The target was a GIY-YIG nuclease family protein from Idiomarina sp. 29L.

Target sequence: MSWFVYILKCSDNTYYTGVTKDLKRRVEEHNGDDKKAAKYTKSRRPVCLFWSEPHESRSSACQREAAIKRMRRTEKVELASGV

Starting nanobody, numbered sequentially along the chain: QVQLQESGGGLVQPGGSLRLSCSASGSVSNIFLMGWYRQALGKQRELVANIDDSGRAAYIDSVKGRFTISRDNAKNMVYLQMNSLKPEDTAVYFCNAQIIYDEGGRRYAQYWGQGTQVTVSS

Predicted complex (target, then binder):
């Protein structure tokens, strides 16, 4: 059972970071499900997967998510480029 | 197993255009995300653009408005139309494919092509 931490690029050229067990489902929810989408992404559709990383636990993914939310824009681009 | 083959690189003048193509073969039914990366001499590889299986695309700032990524899921092709080329776009361009397998839990794999050289020179 894998968790994913992920970054979306939004239509206004900003970034959103989240955690999920199902990348494809979550990207579709952000783009098309007004109840399940985050408020931030709902108003900035379409959103596209920019980067993701698998994790073995929710705790590990959440720690990574928090670290990524503190990153500057250039650091997020470097992260997406590094793999 | 997925194999990626790039084509369409070459020498072009500043302001010119090129269209890169990438063909995916093998176990291609599960490719969630395709993308282009580039590596200039003496530099680290950088993301250029991604496109998901629904056609949603993301670009880095330096190419937005000049480059267009597109994808033909039926042919397992991804393309990069590069317009208004600048000397700083000179690099080897690599195709990338990312797959999520649903065997025994979600598994993640990446595949890379060999690269195609783009040179923008005045």
């Amino acid at each position: 059972m894998s968790w994913f931490v992920y970054i979306l690029k939004c239509s206004d050229n900003t970034y959103y970071t989240g955690v999920t067990k199902d990348l494809k489902r979550r990207v579709e929810e952000h783009n098309g499900d007004d109840k399940k989408a985050a408020k931030y992404t709902k108003s900035r559709r379409p959103v596209c997967l920019f980067w993701s990383e698998p994790h073995e636990s929710r705790s590990s993914a959440c720690q990574r998510e928090a670290a990524i939310k503190r990153m500057r824009r250039t650091e997020k681009v470097e992260l997406a480029s590094g793999v | 197993q997925v194999q990626l083959q790039e084509s369409g690189g070459g020498l072009v003048q500043p302001g010119g255009s090129l269209r890169l193509s990438c063909s995916a073969s093998g176990s291609v039914s599960n490719i969630f995300l395709m993308g282009w990366y580039r590596q200039a001499l003496g530099k680290q590889r950088e993301l250029v653009a991604n496109i998901d299986d629904s056609g949603r695309a993301a670009y880095i700032d330096s190419v937005k408005g000049r480059f267009t990524i597109s994808r033909d899921n039926a042919k397992n092709m991804v393309y990069l139309q590069m317009n208004s080329l600048k000397p700083e776009d000179t690099a080897v361009y690599f195709c990338n494919a990312q797959i999520i397998y649903d065997e025994g839990g979600r598994r993640y794999a990446q595949y890379w092509g060999q690269g195609t050289q783009v040179t923008v020179s005045s």

All complexes were modelled, so every structure and binding outcome here is a prediction rather than a measurement.

The first mutant was Arg56Lys + Tyr59Lys, in the binder's CDR2. Arg56 had formed a salt bridge with target Glu28 and lain against Asn31 and Cys48, while the Tyr59 backbone hydrogen-bonded to target Lys9. Predicted affinity fell sharply, and no reliable pose emerged. Lysine keeps arginine's charge but lacks its flat guanidinium group, which may have mattered.

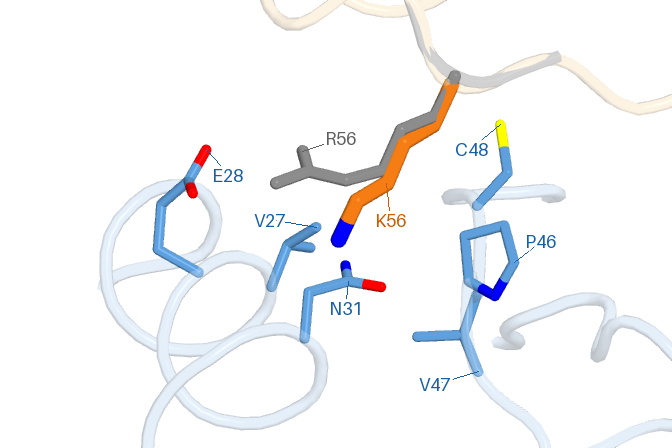
Arg56Lys overlaid on the baseline pose near Glu28, Asn31 and Cys48, with the old side chain gray, the new one orange and target residues blue. The close-ups each come from a single predicted structure, whose polar contacts are dashed; the description keeps to bonds found in a majority of the models.

In Phe32His + Ala57Leu + Tyr108Phe, the outgoing Phe32 (CDR1) had rested on target Lys24 and Leu49, Ala57 (CDR2) had grazed Cys48, and Tyr108 (CDR3) had covered Phe4 and Pro54. This mutant was less likely to bind, by the model. In an altered pose, His32 kept only Lys24, Leu57 made no lasting contact, and Phe108 moved to target Leu49, Phe50 and Trp51. Histidine may have been too polar for Leu49.

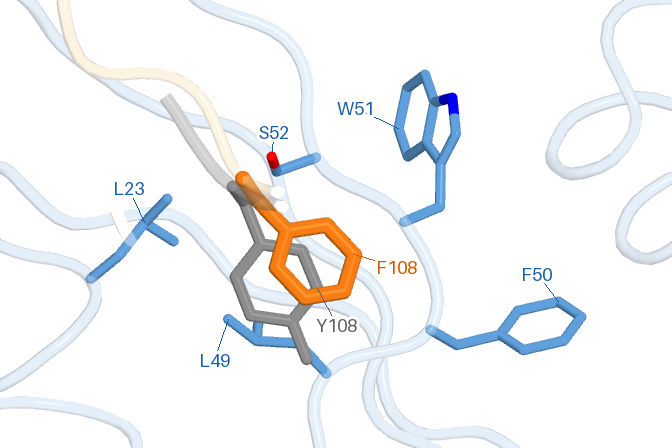
Tyr108Phe in the new pose, with target Leu49, Phe50 and Trp51.

Asn50His + Asp53Arg + Arg56Tyr changed CDR2 residues that had bonded, respectively, to the target's Phe50 backbone, Lys24 and Glu28. Predicted affinity dropped steeply, leaving no credible pose. Removing the charges complementary to Lys24 and Glu28 was a plausible cause.

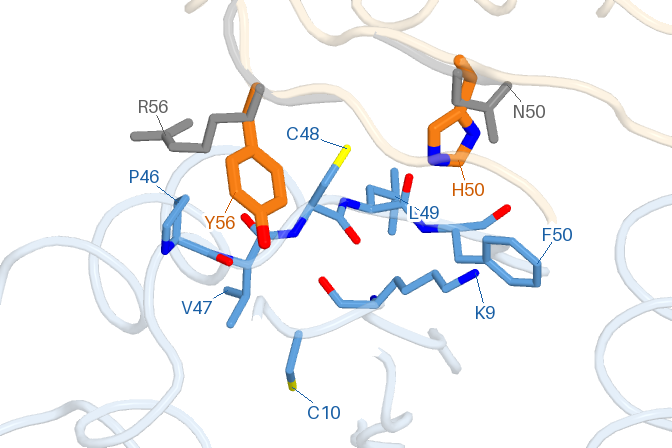
Arg56Tyr and Asn50His overlaid on the baseline pose, near target Pro46, Cys48, Leu49 and Phe50.

Ala57Thr replaced a binder residue that only brushed target Cys48. Predicted affinity rose, and this mutant became the baseline. Thr57 touched Cys48 just as lightly, while binder Asp61 lost its salt bridge to target Lys9 and binder Tyr108 left target Pro54. The contacts did not explain the gain.

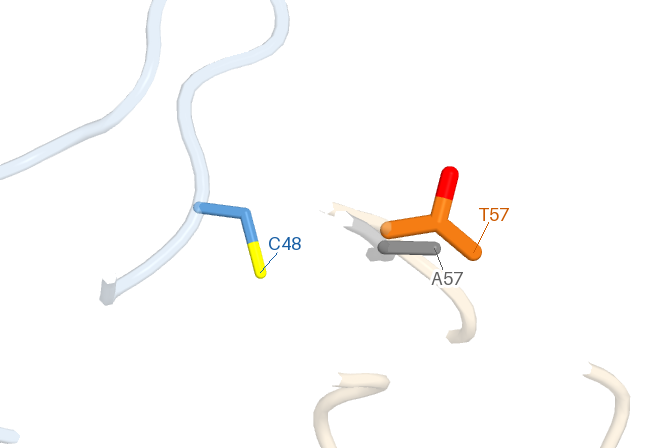
Ala57Thr beside target Cys48.

Asp53Ser + Ile100Phe came next. Asp53 had paired with target Lys24 while sitting near the like-charged Glu28, and Ile100 (CDR3) had also leaned on Lys24. The model rated binding less likely. The pose shifted, with Ser53 hydrogen-bonding to Lys24 and Phe100 lying on target Leu23 and Leu49. The new hydrophobic contact apparently did not offset the lost salt bridge.

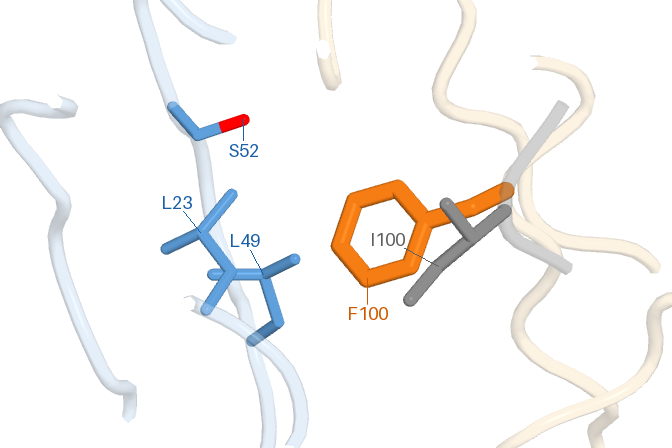
Ile100Phe in the new pose, with target Leu23 and Leu49.

Asp53Ser alone changed the same acid between target Lys24 and Glu28. Predicted affinity fell. Ser53 hydrogen-bonded to both residues in a different pose, suggesting that the attraction to Lys24 had been worth more than relief from repulsion by Glu28.

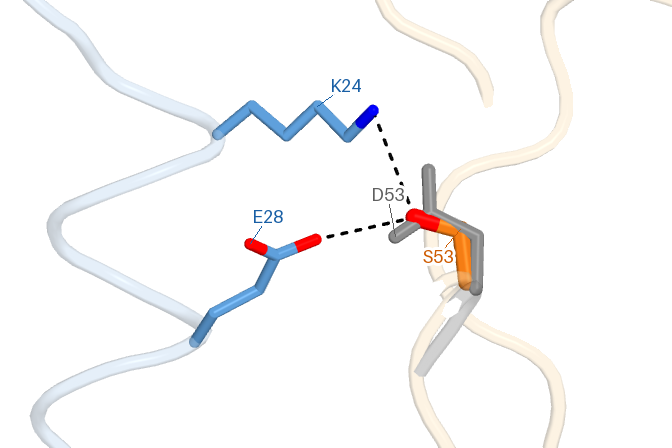
Asp53Ser in the new pose, with target Lys24 and Glu28.

Phe32Tyr added a hydroxyl to the binder ring resting on target Lys24 and Leu49. Predicted affinity was essentially unchanged, and the baseline stayed. Tyr32 kept the same partners, so the ring probably did the work.

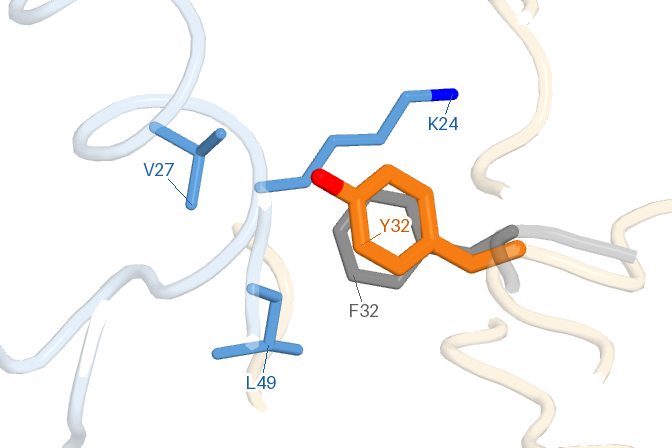
Phe32Tyr among target Lys24, Val27 and Leu49.

Phe32Glu + Ile100Asp put acids in place of binder side chains that had both touched target Lys24, with Phe32 also covering Leu49. Binding became far less likely, by the model, which found no dependable pose. Despite the lysine's charge, this patch seemed to need nonpolar partners.

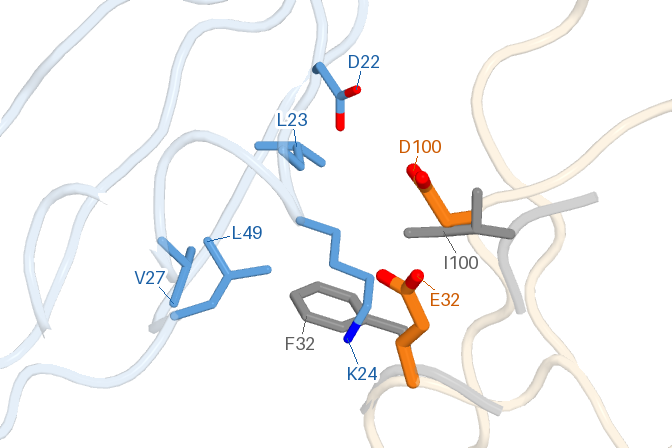
Phe32Glu and Ile100Asp overlaid on the baseline pose, near target Leu23, Lys24 and Leu49.

In Asn50Asp + Arg56Met + Arg106Asn, the old residues had supplied a hydrogen bond to the target's Leu49 backbone, a salt bridge to Glu28 and, from CDR3, a salt bridge to Asp22. Predicted affinity fell sharply, with no settled pose. Aspartate cannot donate a hydrogen bond as asparagine does, and methionine cannot pair with Glu28, but the swaps could not be judged separately.

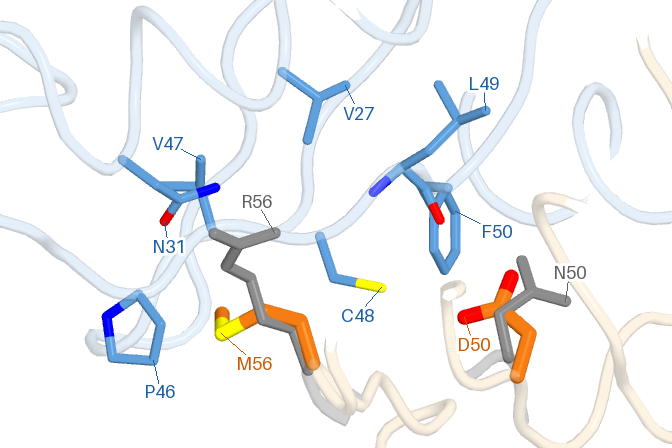
Arg56Met and Asn50Asp overlaid on the baseline pose, near target Asn31, Cys48 and Leu49.

Gly104Asn + Tyr108Arg altered CDR3, where Gly104 had made no stable contact and Tyr108 had lain on target Phe4. The mutant was more likely to bind, by the model, and became the baseline. Asn104 stayed free, while Arg108 hydrogen-bonded to the backbone of target Ser52. That bond may have helped, although neither swap was tested alone.

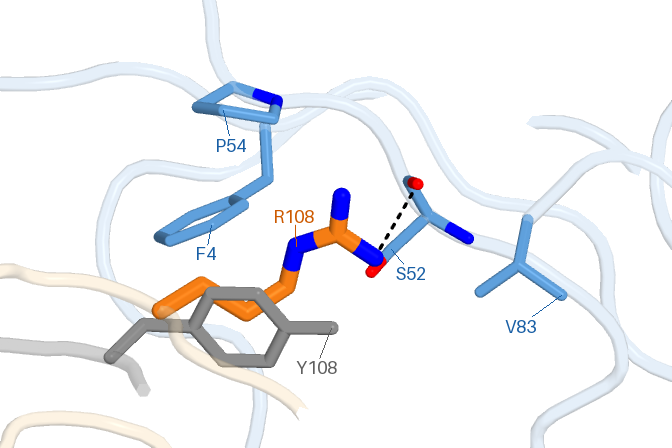
Tyr108Arg with target Phe4, Ser52 and Pro54.

Asp102Lys + Asn104Gly + Arg106Asn changed CDR3 residues that had no persistent target contact in this baseline. Predicted affinity rose, and all three swaps were carried forward. Lys102 and Gly104 remained free, and binder Ile100 lost its packing on target Leu23. Asn106 settled against target Phe4 and hydrogen-bonded to the Lys21 backbone, a possible source of the gain.

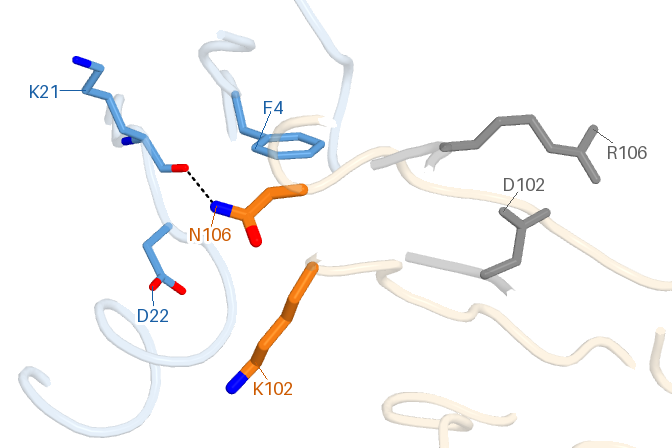
Arg106Asn and Asp102Lys in the new pose, with target Phe4, Lys21 and Asp22.

Asn106Glu + Arg108Glu replaced binder residues that both lay on target Phe4 and bonded to Lys21 and Ser52, respectively. A large fall in predicted affinity followed, and the model could not place the binder reliably. Glutamate side chains cannot donate hydrogen bonds to backbone carbonyls, and target Asp22 may have repelled them.

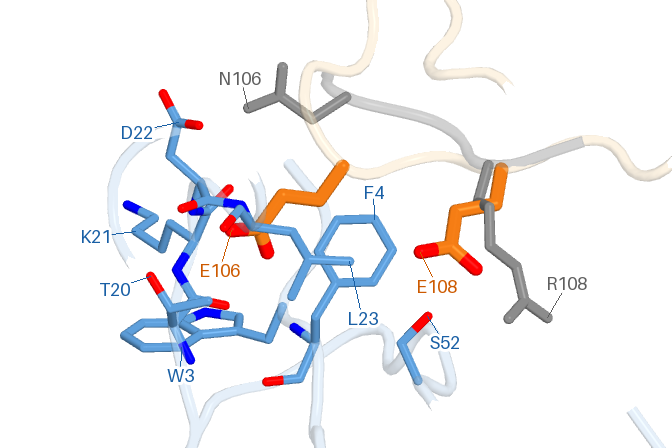
Asn106Glu and Arg108Glu overlaid on the baseline pose, near target Phe4, Lys21, Asp22 and Ser52.

Thr57Ala + Asn106Arg restored two starting residues. Thr57 had skimmed target Cys48, and Asn106 had engaged Phe4 and the Lys21 backbone. The model made binding less likely. Ala57 still skimmed Cys48, but Arg106 only grazed target Ser2, Phe4 and Lys21. Binder Phe32 traded target Leu23 for Val27, and binder Ile100 regained Leu23. The lost backbone bond may have contributed, as may the loss of the previously helpful threonine.

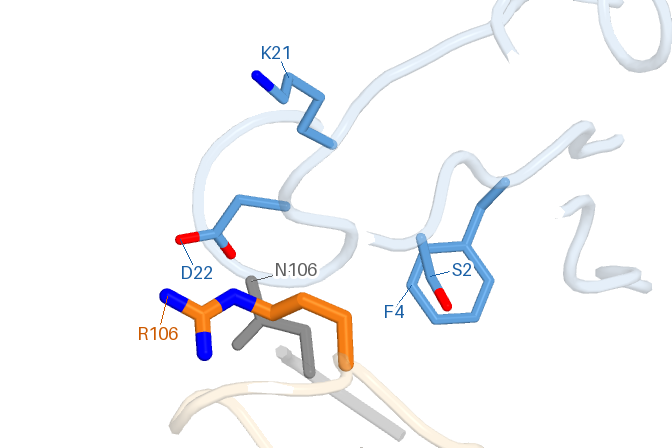
Asn106Arg with target Ser2, Phe4 and Lys21.

Asp52Asn neutralized a CDR2 residue that had scarcely touched target Cys48. Predicted affinity fell steeply. Asn52 had no lasting contact, binder Asn50 lost its bond to the target's Leu49 backbone, Arg56 left target Pro46, and Asp53 no longer sat near target Glu28. The aspartate may therefore have held its loop in shape.

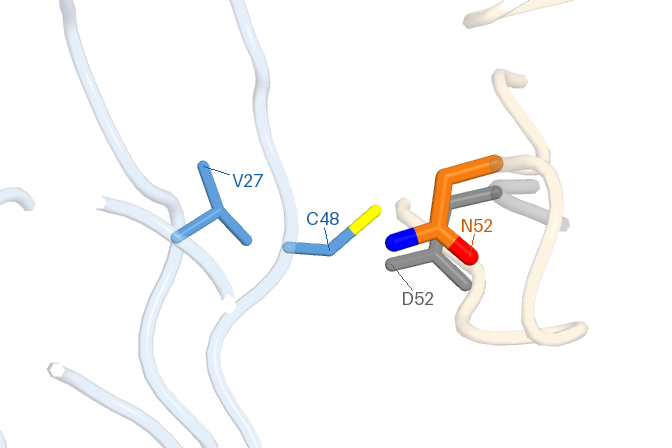
Asp52Asn near target Val27 and Cys48.

Asp52Ser + Asn106Arg + Arg108Tyr changed that same aspartate beside target Cys48, along with the CDR3 residues bonded to target Lys21 and Ser52. This mutant was much less likely to bind, by the model. In a different pose, binder Ser52 hydrogen-bonded to target Glu28, Arg106 had no stable partner, and Tyr108 lay on target Leu49 and bonded to its backbone. These contacts apparently could not replace the earlier arrangement.

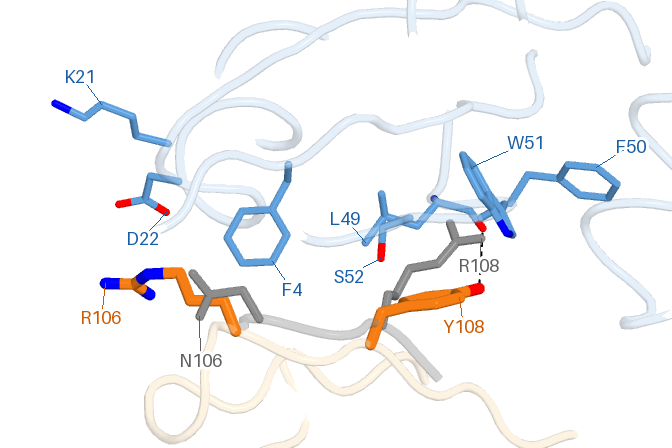
Arg108Tyr and Asn106Arg in the new pose, with target Phe4, Lys21, Leu49 and Ser52.

In Asp52Ile + Ile100Thr, both outgoing residues had made only glancing contacts, Asp52 with target Cys48 and Ile100 with target Phe4 and Leu23. Predicted affinity dropped sharply, and no trustworthy pose remained. This fitted a structural role for Asp52, though Thr100 may also have contributed.

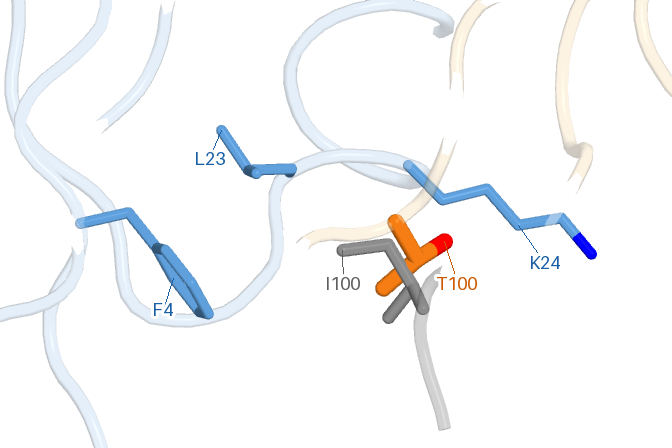
Ile100Thr near target Phe4, Leu23 and Lys24.

The best design carried Ala57Thr + Asp102Lys + Arg106Asn + Tyr108Arg. Its predicted affinity was far above that of the start, and its interface was modelled with confidence.

Final sequence: QVQLQESGGGLVQPGGSLRLSCSASGSVSNIFLMGWYRQALGKQRELVANIDDSGRTAYIDSVKGRFTISRDNAKNMVYLQMNSLKPEDTAVYFCNAQIIYKEGGNRRAQYWGQGTQVTVSS

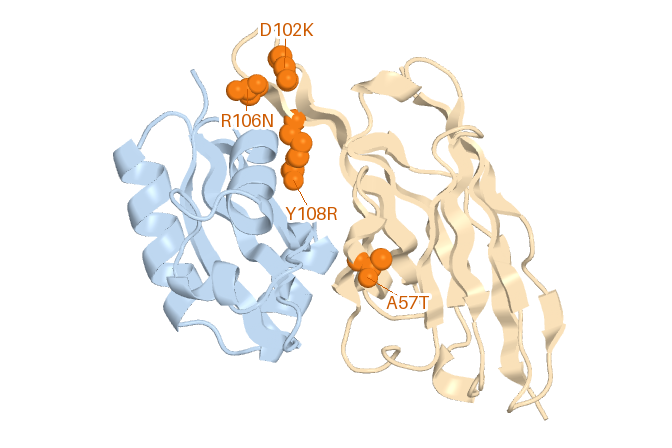
The final complex, with the target pale blue, the binder pale orange and side chains that differ from the start as orange spheres.

Overall, the predictions favored an aromatic residue, phenylalanine or tyrosine, at binder position 32, alongside Leu33 on target Leu49. In CDR2 they favored Asn50 as a partner for the backbone of target Leu49 and Phe50, Asp53 opposite target Lys24, and Arg56 opposite target Glu28. Binder Asp52 and Thr57 were preferred despite minimal contact. In CDR3, the favored pair was Asn106 and Arg108, which lay on target Phe4 and hydrogen-bonded to the backbone at Lys21 and Ser52. Untested framework contacts completed the interface: binder Tyr37, Leu47 and Trp112 on the target's C-terminal end, and binder Asp61 paired with target Arg73.

The predictions argued against replacing binder Asp52 or Asp53, even with a small polar residue. Mutants that replaced Asn50 or Arg56, or put acids at binder positions 32 and 100 or 106 and 108, also fared badly, although those swaps were tested only in combination.